# Editing a minibinder against tRNA (5-methoxyuridine) 34 synthase

The target, tRNA (5-methoxyuridine) 34 synthase from Gammaproteobacteria: MNNSPALKAFDTVFSMGVLYHRRSPLEHLWQLKDQLVNEGELVLETLVVDGDENTVLVPGDRYAQMRNVYFIPSAPALKKWLEKCGFIDVRIADVCVTTTKSSAVPNGWFTESLADFLDPNDRSKTVEGYPAPQRAVLIARKP

The starting binder, 73 residues long: MKKHLAIYFPFDENGNLLPPLEVEFEANSSVENIKKDEEFLKKLEKGIKEYLVKQYGPEKGEKIYVITLKQLK

Predicted starting complex, target first:
Amino acid sequence: MNNSPALKAFDTVFSMGVLYHRRSPLEHLWQLKDQLVNEGELVLETLVVDGDENTVLVPGDRYAQMRNVYFIPSAPALKKWLEKCGFIDVRIADVCVTTTKSSAVPNGWFTESLADFLDPNDRSKTVEGYPAPQRAVLIARKP
Amino acid sequence: MKKHLAIYFPFDENGNLLPPLEVEFEANSSVENIKKDEEFLKKLEKGIKEYLVKQYGPEKGEKIYVITLKQLK
Repeated sequence: MNNSPALKAFDTVFSMGVLYHRRSPLEHLWQLKDQLVNEGELVLETLVVDGDENTVLVPGDRYAQMRNVYFIPSAPALKKWLEKCGFIDVRIADVCVTTTKSSAVPNGWFTESLADFLDPNDRSKTVEGYPAPQRAVLIARKP
Repeated sequence: MKKHLAIYFPFDENGNLLPPLEVEFEANSSVENIKKDEEFLKKLEKGIKEYLVKQYGPEKGEKIYVITLKQLK
């Protein structure tokens, strides 16, 4: 096998609803970066929870009744993950994080399905008692 | 033309996670403009649906759901 780079390199990579299903989320971020040309952009859409840059939820068997959910960071923690993977100009897009219109909860297929698995007496929690999800979009650049 | 890669996890009608789907496409638009190009997004969604029907059969494939680019705000 030669050391030549892959023949396909992309100007933009979109990863949507993937990160929290990865056992190795930092490896996923590295692999996304490897798919980009220099100066290419990642658009990362994923579930996040409220928290500071040190916040990562590690659910048990089920999160909002989903299996195979391993790590759900806060948006600030996710920004730090991207920076640790070598992305620059990392920004949190406001359209999915801060308002009901921007939130995936009321207007997405699986966002609407996830809303069915929130605690009916406390919509800030899932039925399992975890912090409720938000959807965030982060944009980052490969130098 | 710029080359783009989209990675999705599809879900079946019962909410079970399916293997990831990678879709390559070309567009001259920036990320923000791609999200607003409704004709392009309709073609992309049609292509994804056709692929899923081919992969899983028409009955199951039509019930598989994928978060798409236009659902990003």

The binder's first strand pairs with target residues D11 to M16 through backbone hydrogen bonds. Around this pairing, the target offers hydrophobic side chains, including F10, F14, M16 and V43, while its K8 and R91 form salt bridges with binder E24 and E32.

All structures and outcomes here are predicted, not measured, and real binding may differ. Each variant is made from, and compared with, the best design so far, called the template.

## 1. K3->W

Q: What does K3->W do in the binder's first strand?

A: It is expected to hurt. The lysine's backbone hydrogen-bonds to target D11 and T12, but the tryptophan variant cannot be placed reliably, so the cause is unclear.

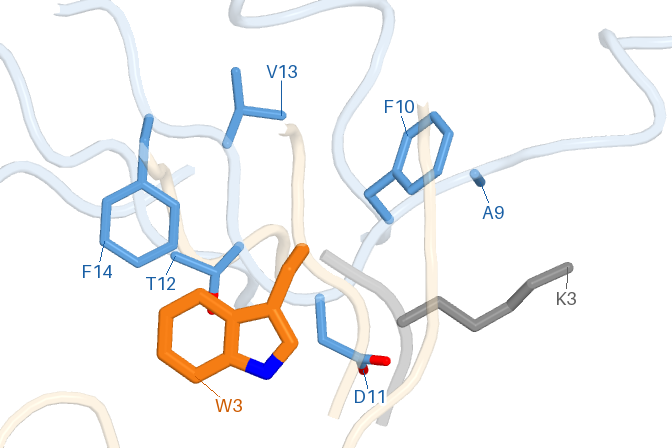
K3->W laid onto the earlier pose, with the old side chain gray, the new one orange and target A9 to F14 blue. Only one of the repeated predictions is pictured each time, with dashes for its possible hydrogen bonds; the text follows the consensus of the predictions, so the two can differ.

## 2. F9->Y

Q: How does F9->Y, further along that strand, fare?

A: Computed binding rises sharply, making this the template. Both rings touch target V18, H21 and R22, but tyrosine adds a hydrogen bond to R22, which may explain its edge over phenylalanine. The binder also shifts, bringing its Q71 against target T111.

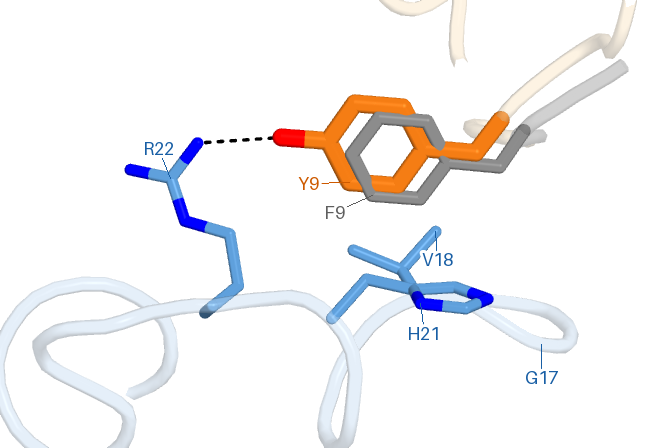
F9->Y beside target V18, H21 and R22.

## 3. E62->L

Q: Does E62->L in the second helix matter?

A: The prediction is about level, and the template stays. Neither side chain touches the target steadily, which may be why removing the charge matters little.

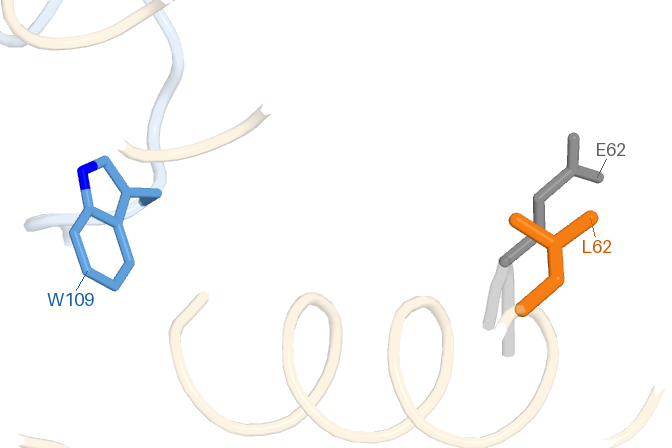
E62->L with target W109.

## 4. L72->P

Q: What follows from L72->P at the end of that helix?

A: The modelled interaction gets weaker. Leucine rests against target R135, whereas proline finds no lasting partner, and binder Q71 leaves target T111. Proline lacks a backbone NH and may distort the helix end.

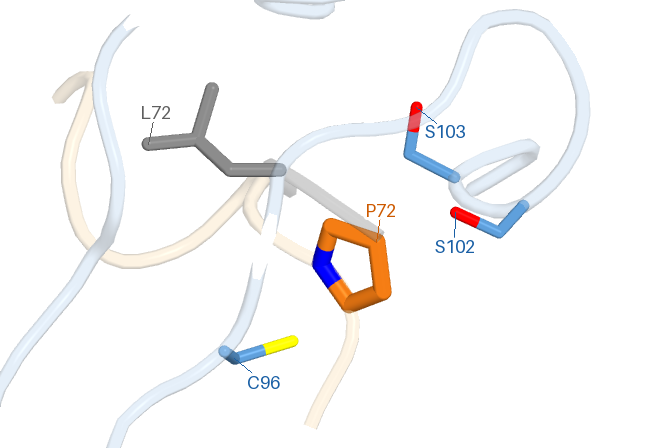
L72->P with target C96, S102 and S103, the old binder laid onto the new pose.

## 5. E45->F/K70->S

Q: What about E45->F/K70->S, one edit in each binder helix?

A: The pair comes out far behind in the prediction. Neither original residue holds the target steadily, and the variant has no reliable placement, so contacts cannot assign blame.

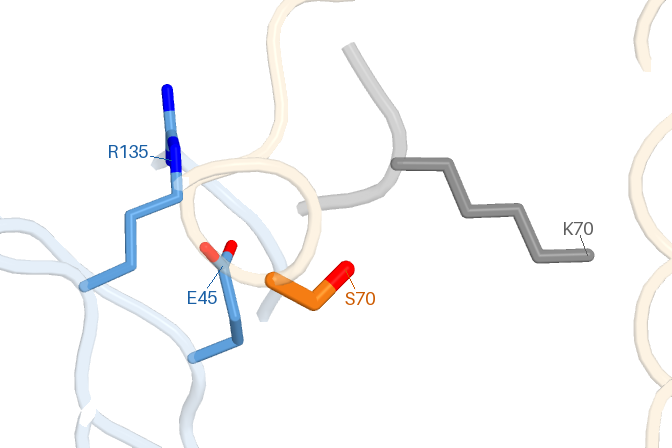
K70->S laid onto the earlier pose, with target E45 and R135.

## 6. A6->V

Q: How does A6->V affect the first strand?

A: It is expected to help, and is carried forward. Alanine only grazes target F14, while valine sits against the ring. The extra hydrophobic contact probably outweighs those lost as the binder shifts, including its H4 hydrogen bond to target T12.

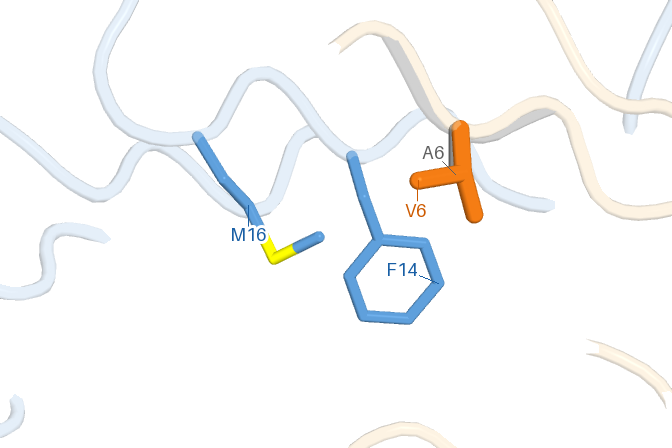
A6->V beside target F14 and M16.

## 7. K3->R/F40->W

Q: What happens with K3->R/F40->W, in the first strand and first helix?

A: Computed binding drops steeply. Arginine keeps lysine's contacts and adds a hydrogen bond to the backbone of target A9. However, tryptophan loses phenylalanine's contact with target F14, as does binder I34. Uncovering F14 is a plausible cause, though neither edit is isolated.

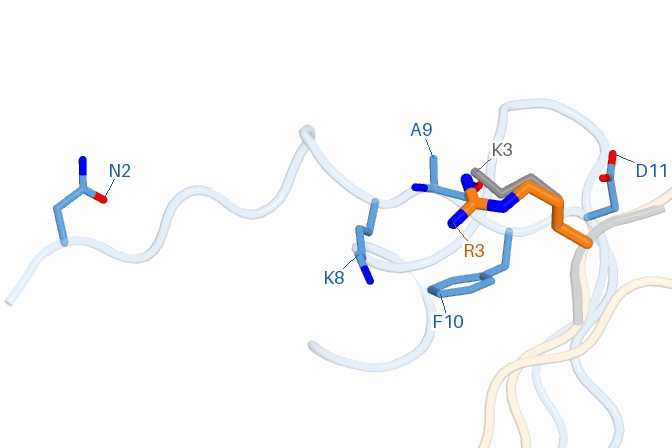
K3->R near target A9, F10 and D11.

## 8. K3->L/K35->R

Q: Where does K3->L/K35->R land?

A: Far behind the template in the prediction. Leucine preserves the strand pairing, and arginine keeps the binder loop's salt bridge to target D94. Elsewhere, binder L5 leaves target Q35 and binder Y9 loses its hydrogen bond to target R22. Either edit could be responsible.

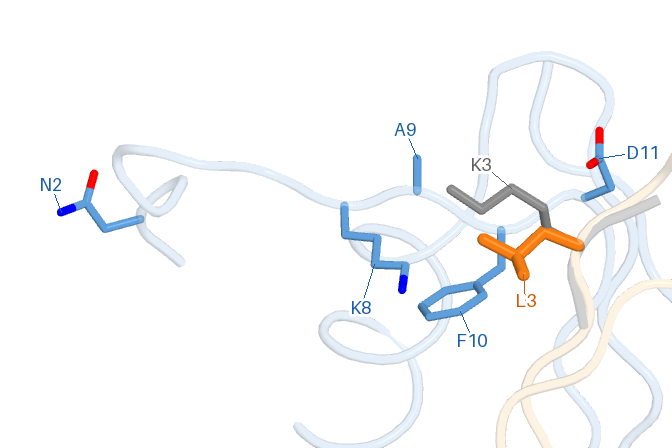
K3->L near target K8, F10 and D11.

## 9. H4->Y/L72->A

Q: What is the effect of H4->Y/L72->A, in the first strand and second helix?

A: The modelled interaction gets much weaker. Tyrosine settles against target T12, which histidine only brushes, while alanine meets target G108 in place of leucine's partner, M16. Losing that hydrophobic contact may contribute, but the edits cannot be separated.

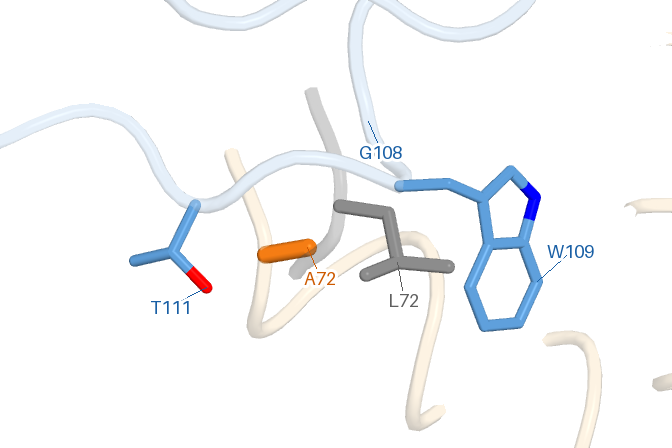
L72->A with target G108, W109 and T111, the old binder laid onto the new pose.

## 10. K3->F

Q: How does K3->F compare with the template?

A: It is expected to hurt badly. Lysine lies against target F10 and pairs with target D11 and T12. With phenylalanine, as with tryptophan, no dependable pose emerges, suggesting that aromatic rings suit this position poorly.

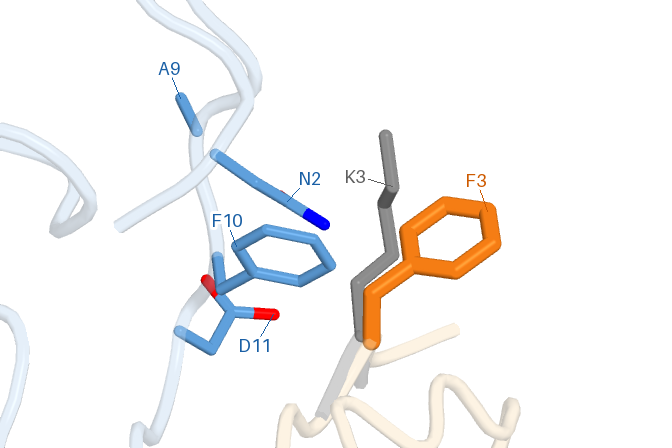
K3->F with target A9, F10 and D11.

## 11. Q71->L

Q: What does Q71->L do in the second helix?

A: Computed binding goes down a long way. Glutamine skims target T111, and leucine only skims target F110, S113 and R135. The pose shifts, but such faint contacts do not explain the loss.

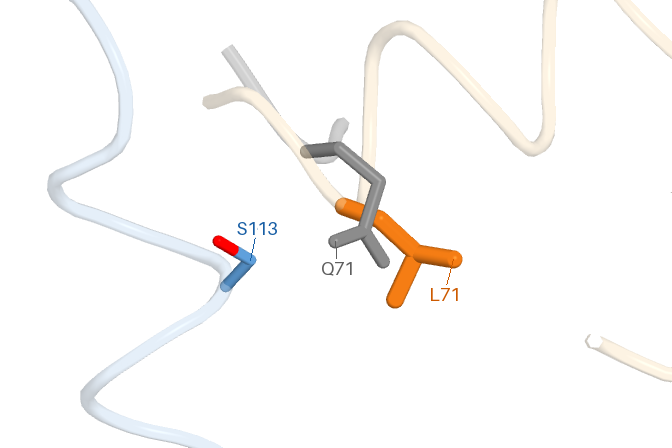
Q71->L with target S113, the old binder laid onto the new pose.

## 12. Y9->A/K73->R

Q: What comes of Y9->A/K73->R, in the first strand and at the binder's tail?

A: The pair comes out ahead in the prediction and becomes the template. Alanine gives up tyrosine's packing and hydrogen bond to target R22, lightly touching target M16, G17 and V18, so that bond is evidently dispensable. Neither tail residue holds the target steadily. The binder shifts, but contacts do not explain the gain or credit either edit.

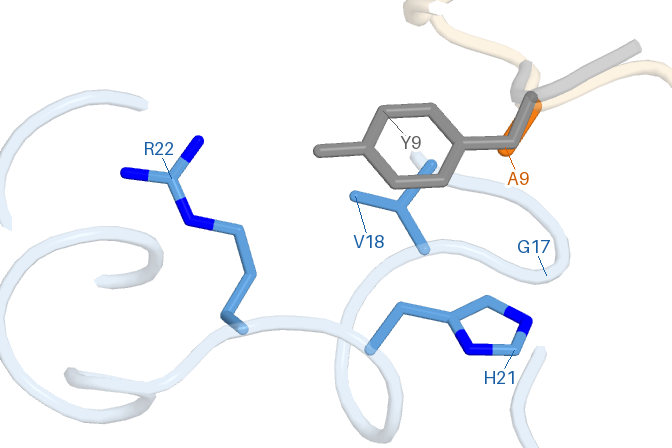
Y9->A beside target G17, V18, H21 and R22.

## 13. E22->Y

Q: How does E22->Y in the second strand turn out?

A: The modelled interaction weakens greatly. Glutamate has no steady partner, whereas tyrosine reaches target N3 and P5. Meanwhile binder I34 and F40 both leave target F14, apparently a poor trade of central packing for peripheral contacts.

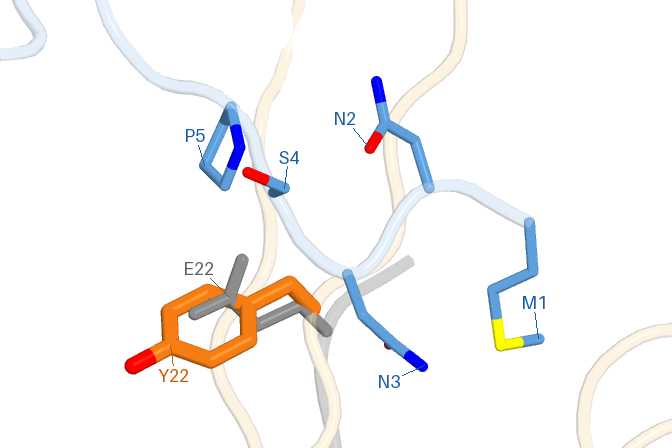
E22->Y beside target M1 to P5.

## 14. K3->M

Q: What does K3->M, an unbranched, uncharged replacement, change?

A: Computed binding falls sharply. Methionine keeps the backbone pairing and the contact with target F10, so local contacts offer no explanation. Lysine's positive charge near target D11 may matter.

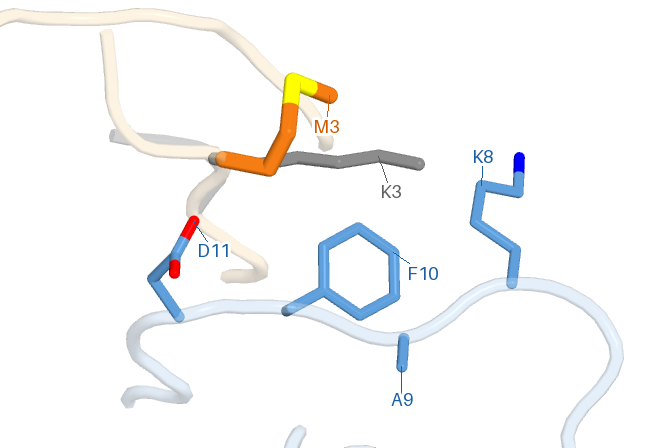
K3->M near target K8 to D11.

## 15. Q71->A

Q: What happens when Q71->A shortens a second-helix side chain?

A: It is expected to hurt considerably. Glutamine has no lasting contact in this template, while alanine touches target E45 in a shifted pose. Since leucine also fares poorly, polarity may be preferred here, though the contacts do not show why.

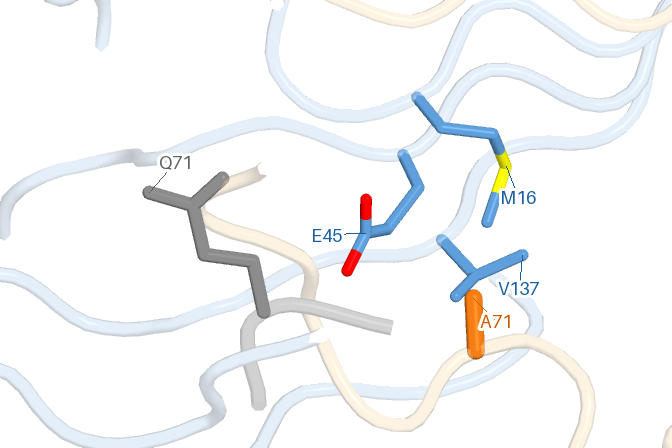
Q71->A with target M16, E45 and V137, the old binder laid onto the new pose.

## 16. I34->F

Q: What does I34->F do in the loop before the first helix?

A: The modelled interaction gets stronger, and the edit joins the template. Isoleucine touches only target F14, while phenylalanine also reaches target M16, V43 and V137. Its broad ring probably covers this hydrophobic patch more fully.

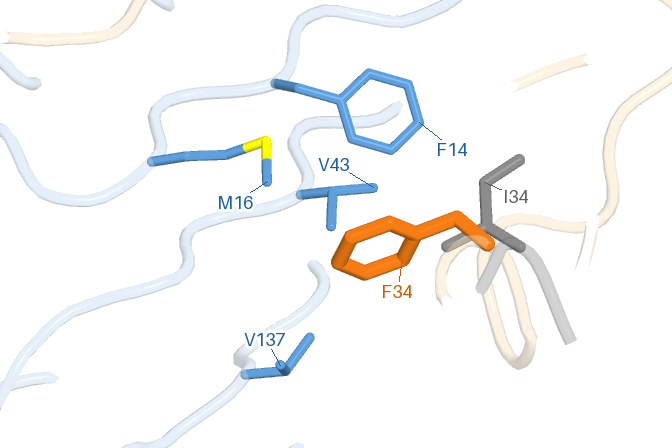
I34->F among target F14, M16, V43 and V137.

## 17. F40->Y

Q: How does F40->Y, adding a hydroxyl in the first helix, fare?

A: It finishes far behind in the prediction. Either ring meets target F14, but binder F34 loses target V137 and binder L17 loses target N68. Like tryptophan, tyrosine may be too large or polar for this spot.

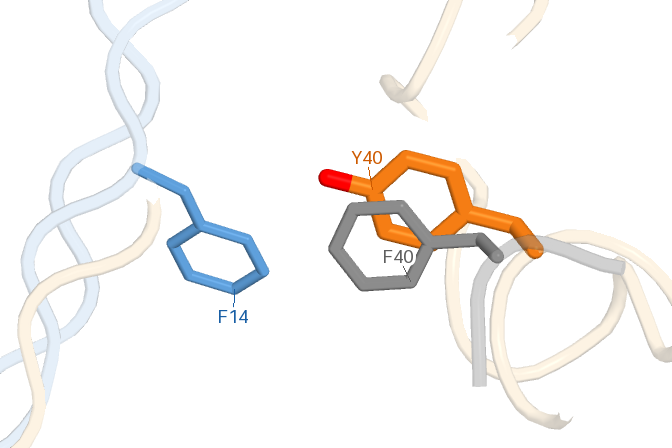
F40->Y beside target F14.

## 18. F34->L

Q: What follows from F34->L, back in the loop?

A: Computed binding goes down. Leucine keeps target F14 and picks up V105, but lets go of M16, V43 and V137. As with isoleucine, it seems too small to span the patch.

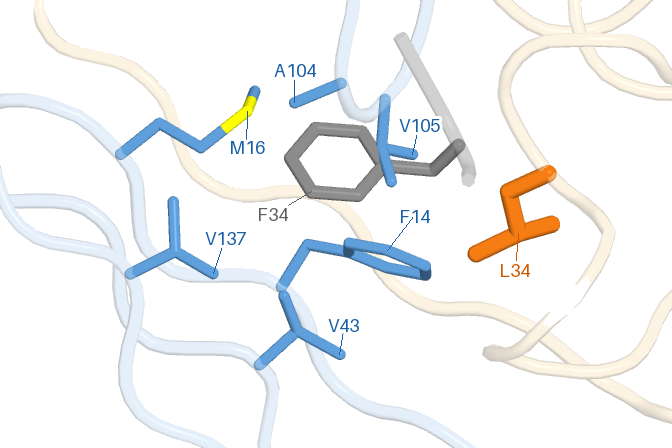
F34->L with target F14, M16, V43, V105 and V137.

## 19. R73->F

Q: Does R73->F at the tail make a difference?

A: Predicted binding is essentially unchanged, so arginine stays. Neither residue has a steady target partner, which fits a tolerant position.

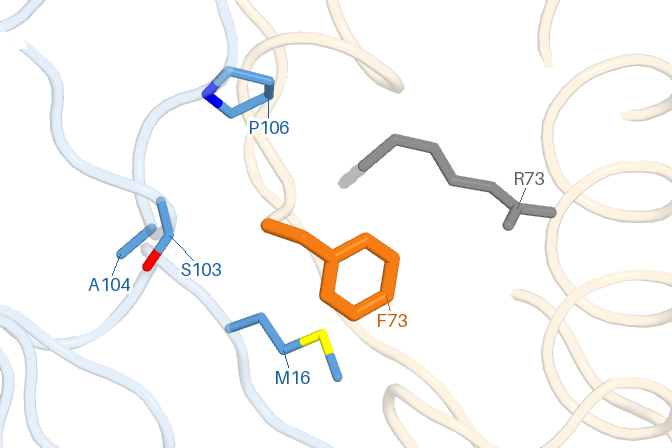
R73->F with target M16, S103, A104 and P106, the old binder laid onto the new pose.

## What this target wants

The best design is variant 16, which carries A6->V/F9->A/I34->F/K73->R relative to the start. It comes out far ahead of the start in the prediction, with a confidently modelled interface.

Its sequence: MKKHLVIYAPFDENGNLLPPLEVEFEANSSVENFKKDEEFLKKLEKGIKEYLVKQYGPEKGEKIYVITLKQLR

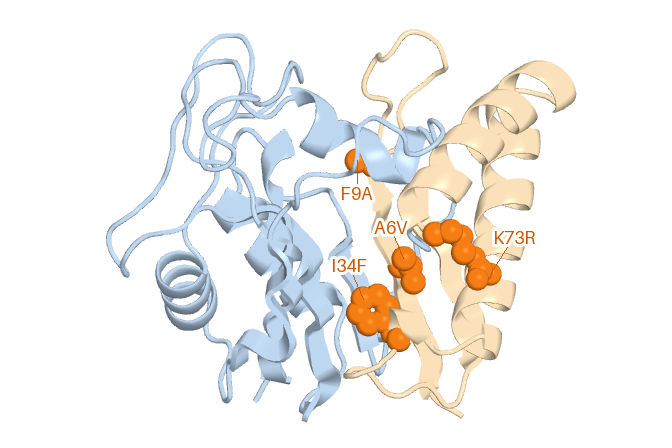
The final complex, with the target pale blue, the binder pale orange and side chains that differ from the start as orange spheres.

The predictions favor a binder strand whose K3, L5 and I7 pair with the target backbone between D11 and M16. They also favor hydrophobic cover for target F14 from binder V6, F34 and F40, with the F34 ring extending to target M16, V43 and V137. Binder E24 and E32 retain salt bridges to target K8 and R91, although no variant tests them.

Elsewhere on the binder, the predictions prefer lysine at 3, glutamine at 71 and leucine at 72. Position 9 accepts tyrosine or, alongside R73, alanine, while 62 and 73 appear tolerant. They disfavor hydrophobic replacements at 3, smaller aliphatic residues at 34, larger or more polar rings at 40, proline at 72, and peripheral contacts gained at the expense of packing on target F14.